# Recognizing a charged surface on a YCII-related protein

A surface rich in charged side chains is already well served by water, and a binder must replace the hydrogen bonds it displaces while covering what little nonpolar area there is. This site, on a YCII-related domain-containing protein from Pseudomonadota, posed that problem for an antibody Fv. A helix bearing both acids and bases lay beside polar strands and a loop carrying a glutamate and a phenylalanine.

Target sequence: MTRWVVIFDDNPEMLDVRRKSGAQHLDYLRANSTKILIGGGLRNAPGEPFVGGLWVVEADGRDEIVKLVENDPYYHPEFRSFKILTWGKALEDRTTTL

Starting Fv: VH: QVQLVQSGAEVKKPGASVKVSCKASGYDFDKHDMHWVRQAPGQGLEWIGKIVIKTSKTHFNQKFEDRATLTVDRSTSTVYMELSSLRSEDTAVYYCAKRDYSGLAYWGQGTTVTVSS VL: DIQMTQSPSSLSASVGDRVTITCRTSGNIDDDLAWYQQKPGKAPKLLIYNADNLADAVPSRFSGSGSGTDYTLTISSLQPEDFATYYCQHYDLYTSTFGGGTKVEIK

Predicted structure:
Amino acid sequence: MTRWVVIFDDNPEMLDVRRKSGAQHLDYLRANSTKILIGGGLRNAPGEPFVGGLWVVEADGRDEIVKLVENDPYYHPEFRSFKILTWGKALEDRTTTL
Amino acid sequence: QVQLVQSGAEVKKPGASVKVSCKASGYDFDKHDMHWVRQAPGQGLEWIGKIVIKTSKTHFNQKFEDRATLTVDRSTSTVYMELSSLRSEDTAVYYCAKRDYSGLAYWGQGTTVTVSS
Amino acid sequence: DIQMTQSPSSLSASVGDRVTITCRTSGNIDDDLAWYQQKPGKAPKLLIYNADNLADAVPSRFSGSGSGTDYTLTISSLQPEDFATYYCQHYDLYTSTFGGGTKVEIK
Repeated sequence: MTRWVVIFDDNPEMLDVRRKSGAQHLDYLRANSTKILIGGGLRNAPGEPFVGGLWVVEADGRDEIVKLVENDPYYHPEFRSFKILTWGKALEDRTTTL
Repeated sequence: QVQLVQSGAEVKKPGASVKVSCKASGYDFDKHDMHWVRQAPGQGLEWIGKIVIKTSKTHFNQKFEDRATLTVDRSTSTVYMELSSLRSEDTAVYYCAKRDYSGLAYWGQGTTVTVSS
Repeated sequence: DIQMTQSPSSLSASVGDRVTITCRTSGNIDDDLAWYQQKPGKAPKLLIYNADNLADAVPSRFSGSGSGTDYTLTISSLQPEDFATYYCQHYDLYTSTFGGGTKVEIK
């Protein structure tokens, strides 16, 4: 498996989706936690509204990640876009708990 | 500063078309929708429709679907609303408005369209 | 389509009065409701979003409440600058509808 990041970029309408589908989205992340290792929301500053999201993913390829994105209750291609990039630690031996 | 600046007042005859512009500035234009709302003299607000700037997809109040067209020029950050087959009851102030994170928080100054013989 | 019934259509009140305006919907809208203030010759100003969230720079005398099909805008102590017309708005991701408005006049 290869390590990737998924970067989400949201229109304001995603705030409505987050309000209505938040619990389903968290259930989805938990159900897929062997692949979506950690996910979180992005804001421009503490206390400000969400503007996107970030996943760290381990998967065999880009196509698998696209399916993970498309099956998320937050998936709304009119209001949310995403980029899929490979990612690796700069210091290979470093670990931390979030 | 978010600003929405609309084109000037229009006087039209019944059966004509009108095209109102809304030039946006002060934010990432491509990440947002643009809404259109009108208000006839002495009447309430009426939602016409919106355009999703990223995709150019449009959504309309059913009342306007056959007569309204929304377009965008991304190079000038300008949205256009065109209303065809004008009638006297289309006399109104037409507003563009932008949703932020909290609803339609930013409005243009309004464009008066008068339809008379 | 969701129908919006706003009441009263107009009211008269004195400075310092508590004012309530209601918006009733034809079906459950799950708090997808905003309130706007409009003064003559001006564009509307957003007051409340998602039924009960106060928009930025809106005085705390304004509040929103309700759920399901019944929603209320309250002005706890009416000020001279609150003389205006108020609109509710239902929205979803794609479309929107405004209520008919409530004109608040000062006695």

Every structure and outcome here was computed, and none was measured. Numbering runs sequentially along each chain rather than by an antibody scheme. Antibody residues are prefixed VH or VL, and all others belong to the target. Each trial mutated the incumbent, the best design up to that point.

## The VL loops and neighbouring CDR-H3

Trial 1 combined VH His59 to Lys with VL Leu93 to Ile, and was predicted to bind far worse. VH His59 had hydrogen-bonded to the target's Glu78, while VL Leu93 had rested against Glu13, Val17 and Phe79. Isoleucine branches closer to the backbone and may have fitted that patch poorly, but the variant could not be placed reliably, and either mutation could have been responsible.

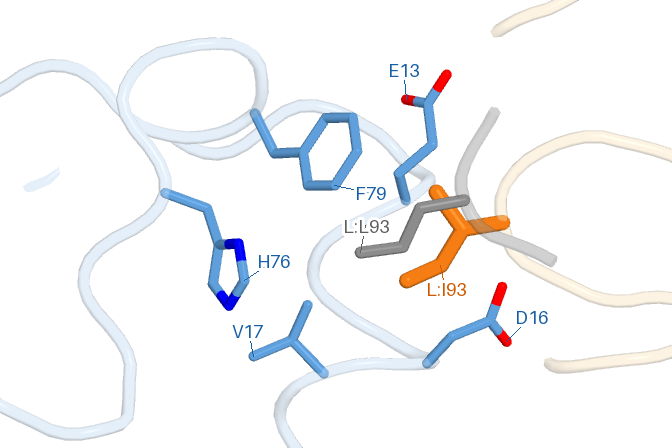
VL Leu93 to Ile near target Glu13, Val17 and Phe79, with the old side chain gray, the new one orange and target residues blue. These views use one predicted model apiece and draw its polar contacts as dashes; the text follows the consensus of the predictions, so the two can differ.

Trial 2, VL Ile29 to Met with VL Leu93 to Thr, also gave far worse predicted binding. VL Ile29 had only grazed Lys20, so the leucine had more direct contact to lose. A shorter, polar threonine would probably cover Val17 and Phe79 less well, although no dependable model of the complex emerged to confirm this.

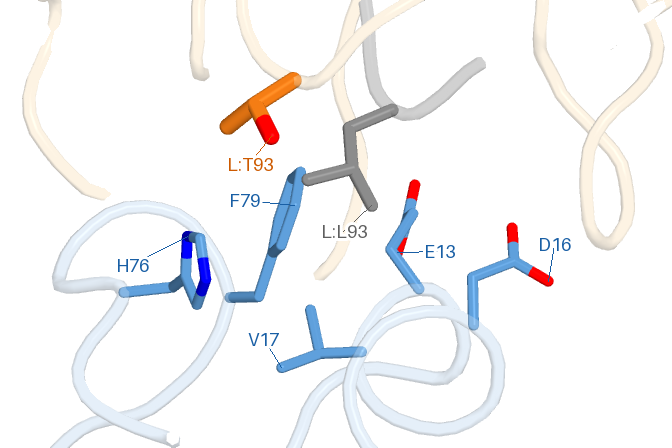
VL Leu93 to Thr beside target Glu13, Val17 and Phe79.

In trial 3, VH Asp100 to Glu and VH Tyr101 to Phe made predicted binding much worse. The tyrosine had lain against Leu15 and Pro49, whereas the aspartate had no consistent target partner. The variant's position was uncertain, and the old contacts did not explain why one added methylene and one lost hydroxyl cost so much.

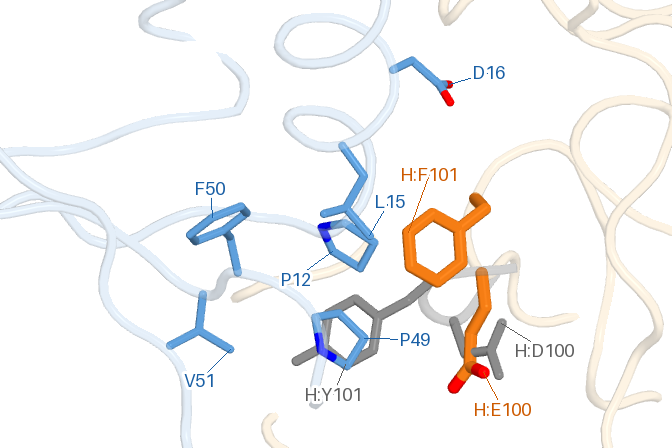
VH Asp100 to Glu and VH Tyr101 to Phe, laid onto the incumbent's pose near target Pro12, Leu15, Asp16 and Pro49.

Trial 4 paired VL Asp30 to Asn with VL Asp32 to Thr and was predicted to bind worse. The backbone hydrogen bond from VL position 30 to Arg19 survived. However, VL Asp32 had formed salt bridges with Arg19 and Lys20, and threonine merely brushed Arg19. Losing that charge pairing probably outweighed a new contact between VH Thr55 and Glu78.

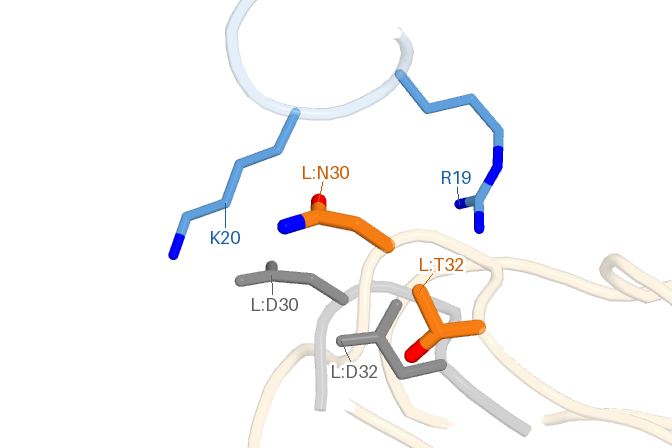
VL Asp30 to Asn and VL Asp32 to Thr with target Arg19 and Lys20.

With VH Lys54 to Gly and VL Leu93 to Phe, trial 5 was predicted to bind far worse. Glycine removed the side chain at a position that had hydrogen-bonded to Ser81, and phenylalanine may have been too bulky for the leucine's place. Without a trustworthy bound structure, both remained conjectures. The starting design was still the incumbent.

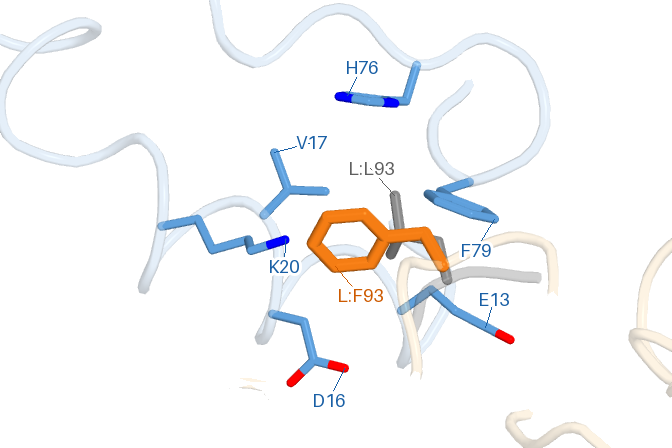
VL Leu93 to Phe among target Glu13, Val17, Lys20, His76 and Phe79.

## CDR-H2 and the partners of the charged helix

Trial 6 introduced VH Lys54 to Arg and VH Thr55 to Val, and the pair was predicted to bind better. Arginine kept the hydrogen bond to Ser81 and added others to Asn11 and the backbone of Asp9, as its broad guanidinium group can donate in several directions. Valine settled against Glu78, which threonine had scarcely reached. Elsewhere, VH Val52 gained contact with Phe79 and VL Tyr94 with Glu78. Either mutation may have helped, and both were carried into the new incumbent.

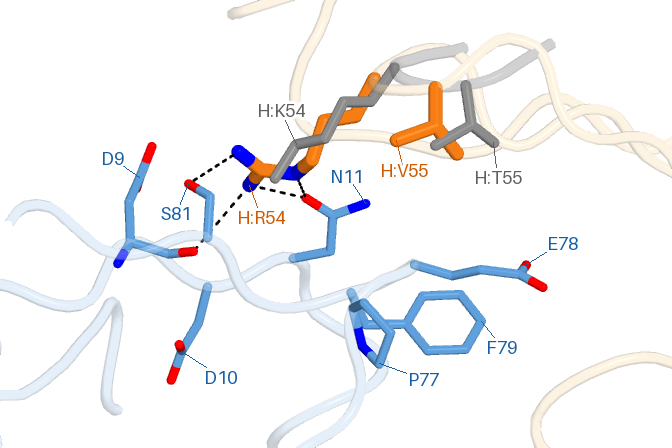
VH Lys54 to Arg and VH Thr55 to Val near target Asp9, Asn11, Glu78 and Ser81.

In trial 7, VL Asp30 to Tyr and VL Asp32 to Thr led to worse predicted binding. Tyrosine only skimmed Lys20, and the backbone hydrogen bond to Arg19 disappeared. Threonine made no lasting contact in place of the salt bridges. As in trial 4, the basic end of the helix appeared to favor acidic partners.

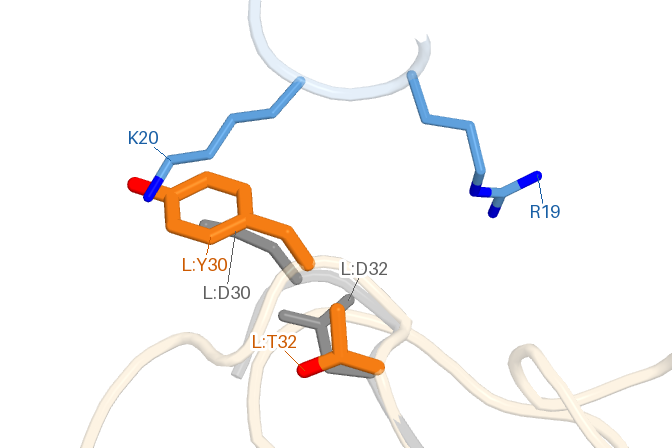
VL Asp30 to Tyr and VL Asp32 to Thr with target Arg19 and Lys20.

Trial 8, VH Asp33 to Glu with VH Ser102 to Arg, was predicted to bind worse. VH Asp33 already lay near the like charge of Glu13, and the longer glutamate pressed against it. Arginine lost the serine's hydrogen bond to Asp16 and found no stable partner. Packing of VH Arg99 against Glu13 and of VL Tyr94 against Glu78 also lapsed, so repulsion was only one plausible cause.

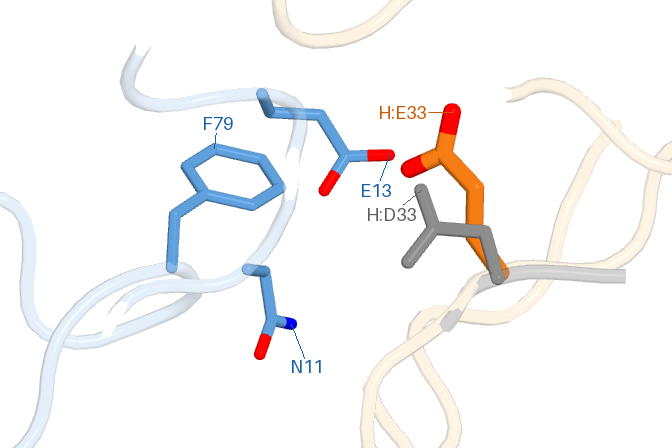
VH Asp33 to Glu near target Asn11, Glu13 and Phe79.

For trial 9, VH Arg54 to Tyr and VL Leu93 to Ile, the prediction was far worse binding. No reliable arrangement of the complex was found. Tyrosine was unlikely to reproduce the arginine's bonds to Asp9, Asn11 and Ser81, while a second large loss involving the same isoleucine raised suspicion that the leucine's shape mattered.

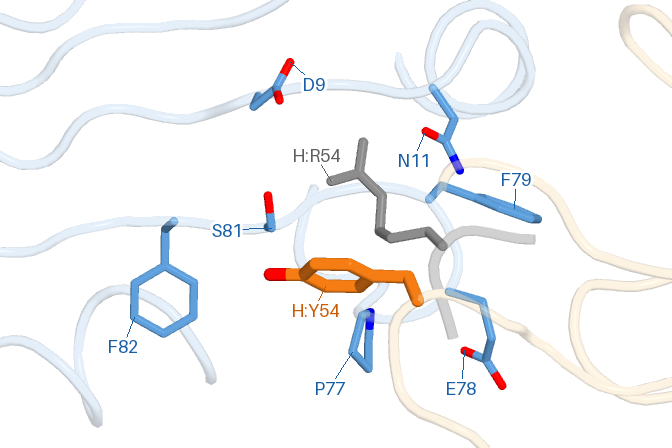
VH Arg54 to Tyr beside target Asp9, Asn11, Glu78 and Ser81.

Trial 10 made VH Val55 to Ile and VH Ser102 to Ala, leaving predicted binding about the same. Isoleucine lay against Glu78 as valine had, and alanine gave up the hydrogen bond to Asp16. VH Lys31 gained a backbone hydrogen bond to Asn11, while VH Lys57 lost its packing with Glu78. These changes were either small or offsetting, and the incumbent was retained.

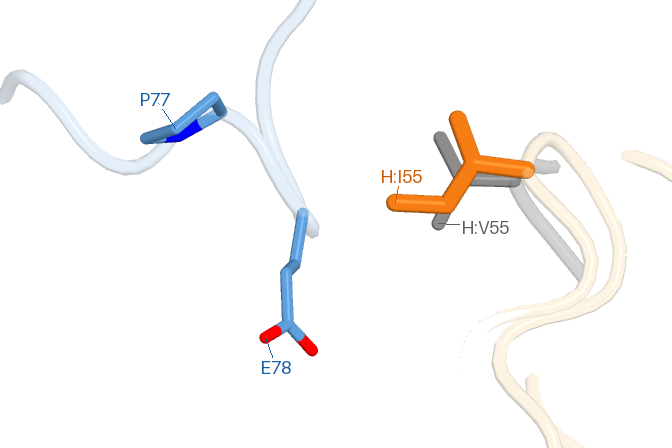
VH Val55 to Ile with target Pro77 and Glu78.

VH Ser102 to Gly and VL Asn50 to Ser, in trial 11, likewise made little difference to predicted binding and were not adopted. The incumbent's hydrogen bonds from VH Ser102 to Asp16 and from VL Asn50 to Arg19 both vanished. They may have been dispensable because each target residue also had a salt-bridge partner.

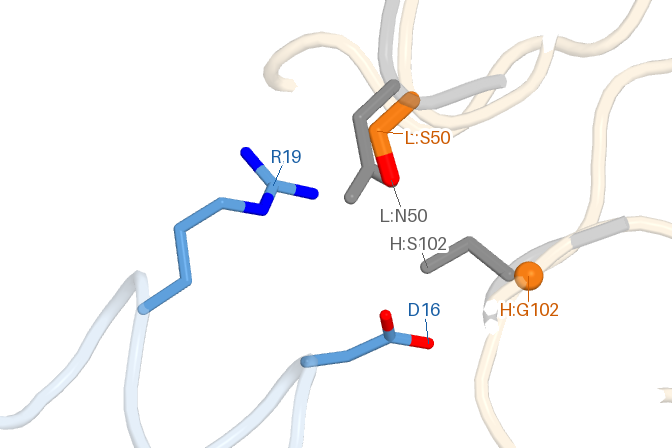
VH Ser102 to Gly and VL Asn50 to Ser near target Asp16 and Arg19.

Trial 12 joined VL Asp32 to Tyr with VL Leu93 to Lys and was predicted to bind far worse. Tyrosine exchanged the salt bridges with Arg19 and Lys20 for packing against Asp16 and a hydrogen bond to its backbone. Lysine touched His76 and Phe79 but left Glu13 and Val17. A new salt bridge from VL Asp31 to Arg19 apparently could not make up for disturbing a charged patch and a nonpolar one together.

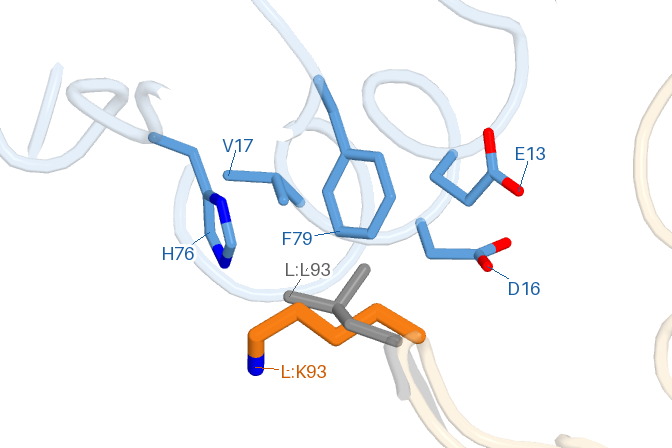
VL Leu93 to Lys among target Glu13, Val17, His76 and Phe79.

## CDR-H1 and the acids Asp9 and Glu13

In trial 13, VH Lys31 to Tyr with VL Tyr94 to Phe was predicted to bind worse. The new tyrosine touched and hydrogen-bonded to Asp9, but could not supply the lysine's salt bridge. Phenylalanine preserved the contacts with Glu78 and Phe79, which made the lost positive charge the likelier cause.

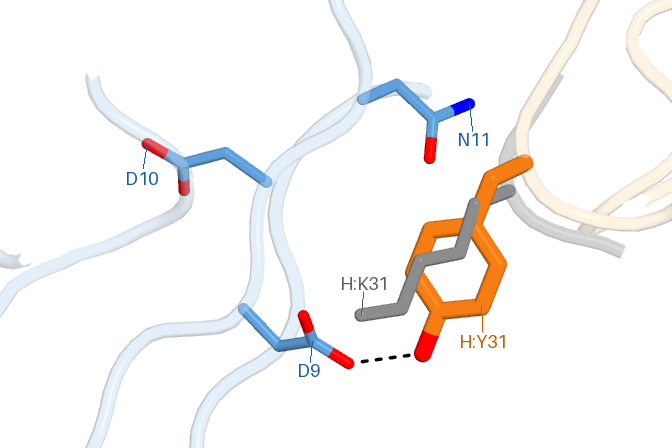
VH Lys31 to Tyr beside target Asp9, Asp10 and Asn11.

Trial 14 combined VH Asp33 to Ser with VH Ser56 to Asn, and was predicted to bind far better. Where aspartate had held a negative charge close to Glu13, serine offered a hydrogen bond. VH position 56 had no persistent target contact before or after, and VL Tyr94 lost its contact with Glu78. Replacing repulsion with a small neutral donor was the most plausible explanation, although the mutations were never separated. Both passed into the new incumbent.

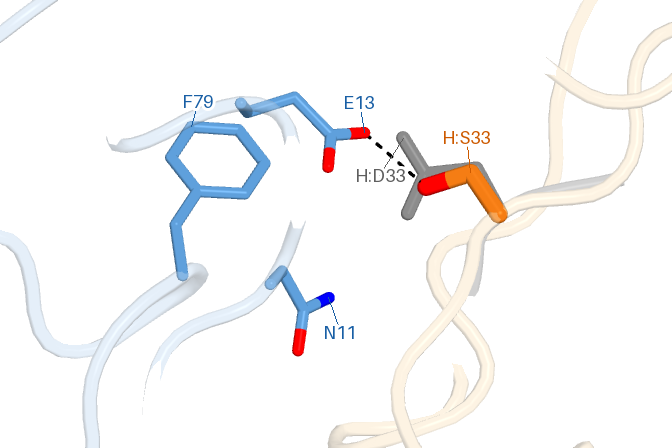
VH Asp33 to Ser near target Asn11, Glu13 and Phe79.

Trial 15, VH Ser33 to Asn with VH Arg54 to Lys, gave far worse predicted binding. Asparagine still hydrogen-bonded to Glu13. Lysine kept the bonds to Asn11 and the Asp9 backbone and added a salt bridge with Asp9, but no longer reached Ser81. VH Lys31 lost its packing against Asp9, and VH Ser102 its bond to Asp16. These modest changes did not readily account for so large a decline.

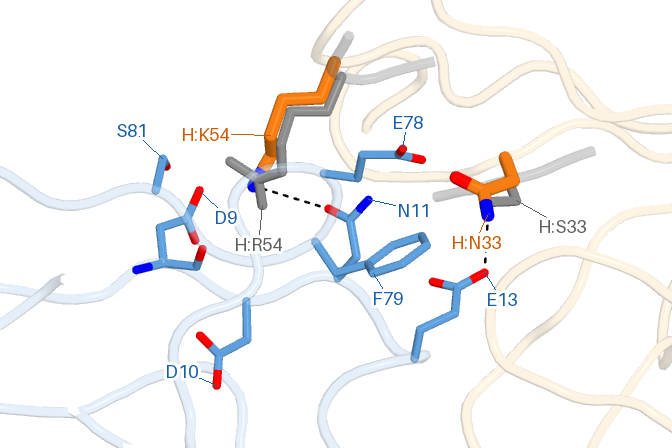
VH Ser33 to Asn and VH Arg54 to Lys with target Asp9, Asn11, Glu13 and Ser81.

At the same positions, trial 16 tried VH Ser33 to Arg and VH Arg54 to Ile, and predicted binding was again much worse. Isoleucine had no side-chain donors for Asp9, Asn11 or Ser81. Arginine complemented Glu13 in charge but may have been too large for the serine's space. The complex was too uncertain to test either idea.

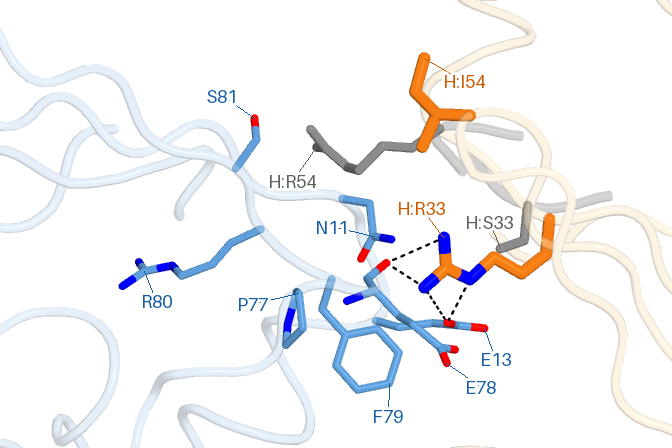
VH Ser33 to Arg and VH Arg54 to Ile near target Asn11, Glu13, Glu78 and Ser81.

## CDR-H3 and the contacts around Phe79

Trial 17 brought VH Tyr101 to Trp and VL Tyr94 to Phe, with predicted binding essentially unchanged. The new rings kept the contacts with Pro49 and Phe79, respectively, although VH Arg99 lost its packing against Glu13 and VH Ser102 its bond to Asp16. Neither tyrosine hydroxyl seemed essential here, which cast some suspicion on the accompanying mutations in trials 3 and 13. The incumbent stood.

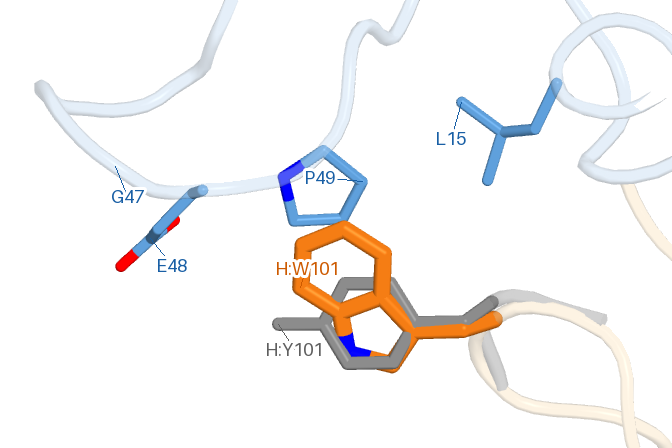
VH Tyr101 to Trp beside target Leu15, Gly47, Glu48 and Pro49.

In trial 18, VH Val52 to Ala and VH Arg99 to Ile produced a variant predicted to bind far worse. Isoleucine still lay against Pro12 and Glu13, but lacked the salt bridge with Asp16 and the hydrogen bond to the Pro12 backbone. Alanine kept Glu78 and lost Phe79. VH Arg54 also abandoned Asp9, Asn11 and Ser81 for the backbone of Pro77 and Glu78, suggesting that the disturbance spread beyond the mutated positions.

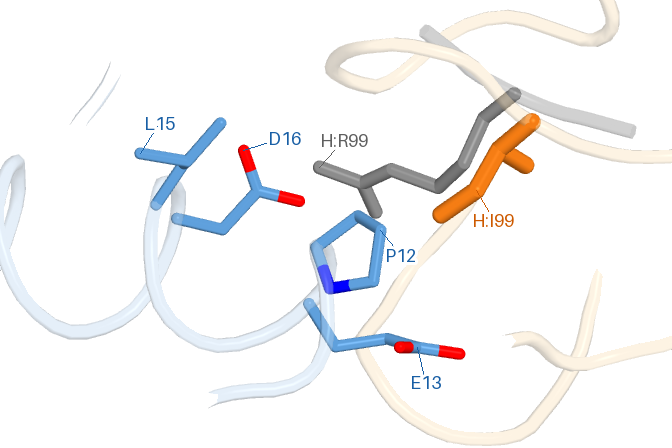
VH Arg99 to Ile with target Pro12, Glu13, Leu15 and Asp16.

## The interface as a whole

The best design overall came from trial 14 and was predicted to bind far better than the start. It carried VH Asp33 to Ser, VH Lys54 to Arg, VH Thr55 to Val and VH Ser56 to Asn, with VL unchanged.

Final Fv: VH: QVQLVQSGAEVKKPGASVKVSCKASGYDFDKHSMHWVRQAPGQGLEWIGKIVIRVNKTHFNQKFEDRATLTVDRSTSTVYMELSSLRSEDTAVYYCAKRDYSGLAYWGQGTTVTVSS VL: DIQMTQSPSSLSASVGDRVTITCRTSGNIDDDLAWYQQKPGKAPKLLIYNADNLADAVPSRFSGSGSGTDYTLTISSLQPEDFATYYCQHYDLYTSTFGGGTKVEIK

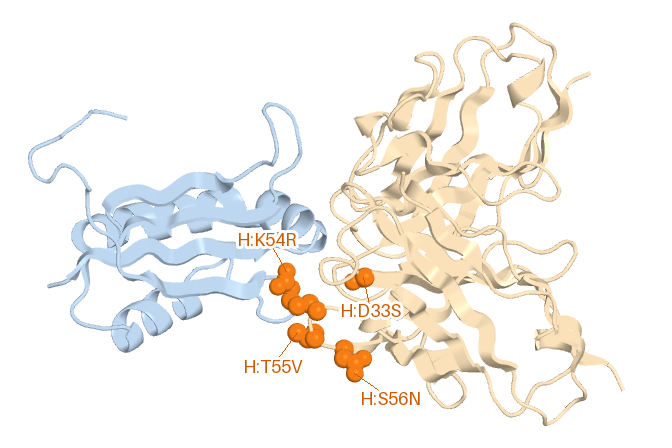
The final complex, with the target pale blue, the binder pale orange and side chains that differ from the start as orange spheres.

The predictions favored a binder that matched charge locally. VH Lys31 paired with Asp9, VH Lys50 with Glu13, VH Lys57 with Glu78 and VH Arg99 with Asp16, while VL Asp32 met Arg19 and Lys20. Beside Glu13, the preferred occupant of VH position 33 was a small neutral hydrogen-bond donor. At VH position 54 it was arginine, which spanned Asp9, Asn11 and Ser81.

For nonpolar contact, the favored design placed VL Leu93 over Val17 and Phe79, branched aliphatic residues at VH positions 52 and 55 against the Glu78 loop, and aromatic rings at VH position 101 and VL position 94. There was some latitude in those rings, at VH position 55, and among small residues at VH position 102 and VL position 50.

The predictions argued against an acid or a bulky residue at VH position 33, against removing the charges of VH Lys31, VH Arg99 or VL Asp32, and against replacing VH Arg54 or VL Leu93. Every variant lacking that leucine was predicted to bind far worse. Because mutations always came in pairs, each of these preferences remained an inference, best supported where several trials agreed.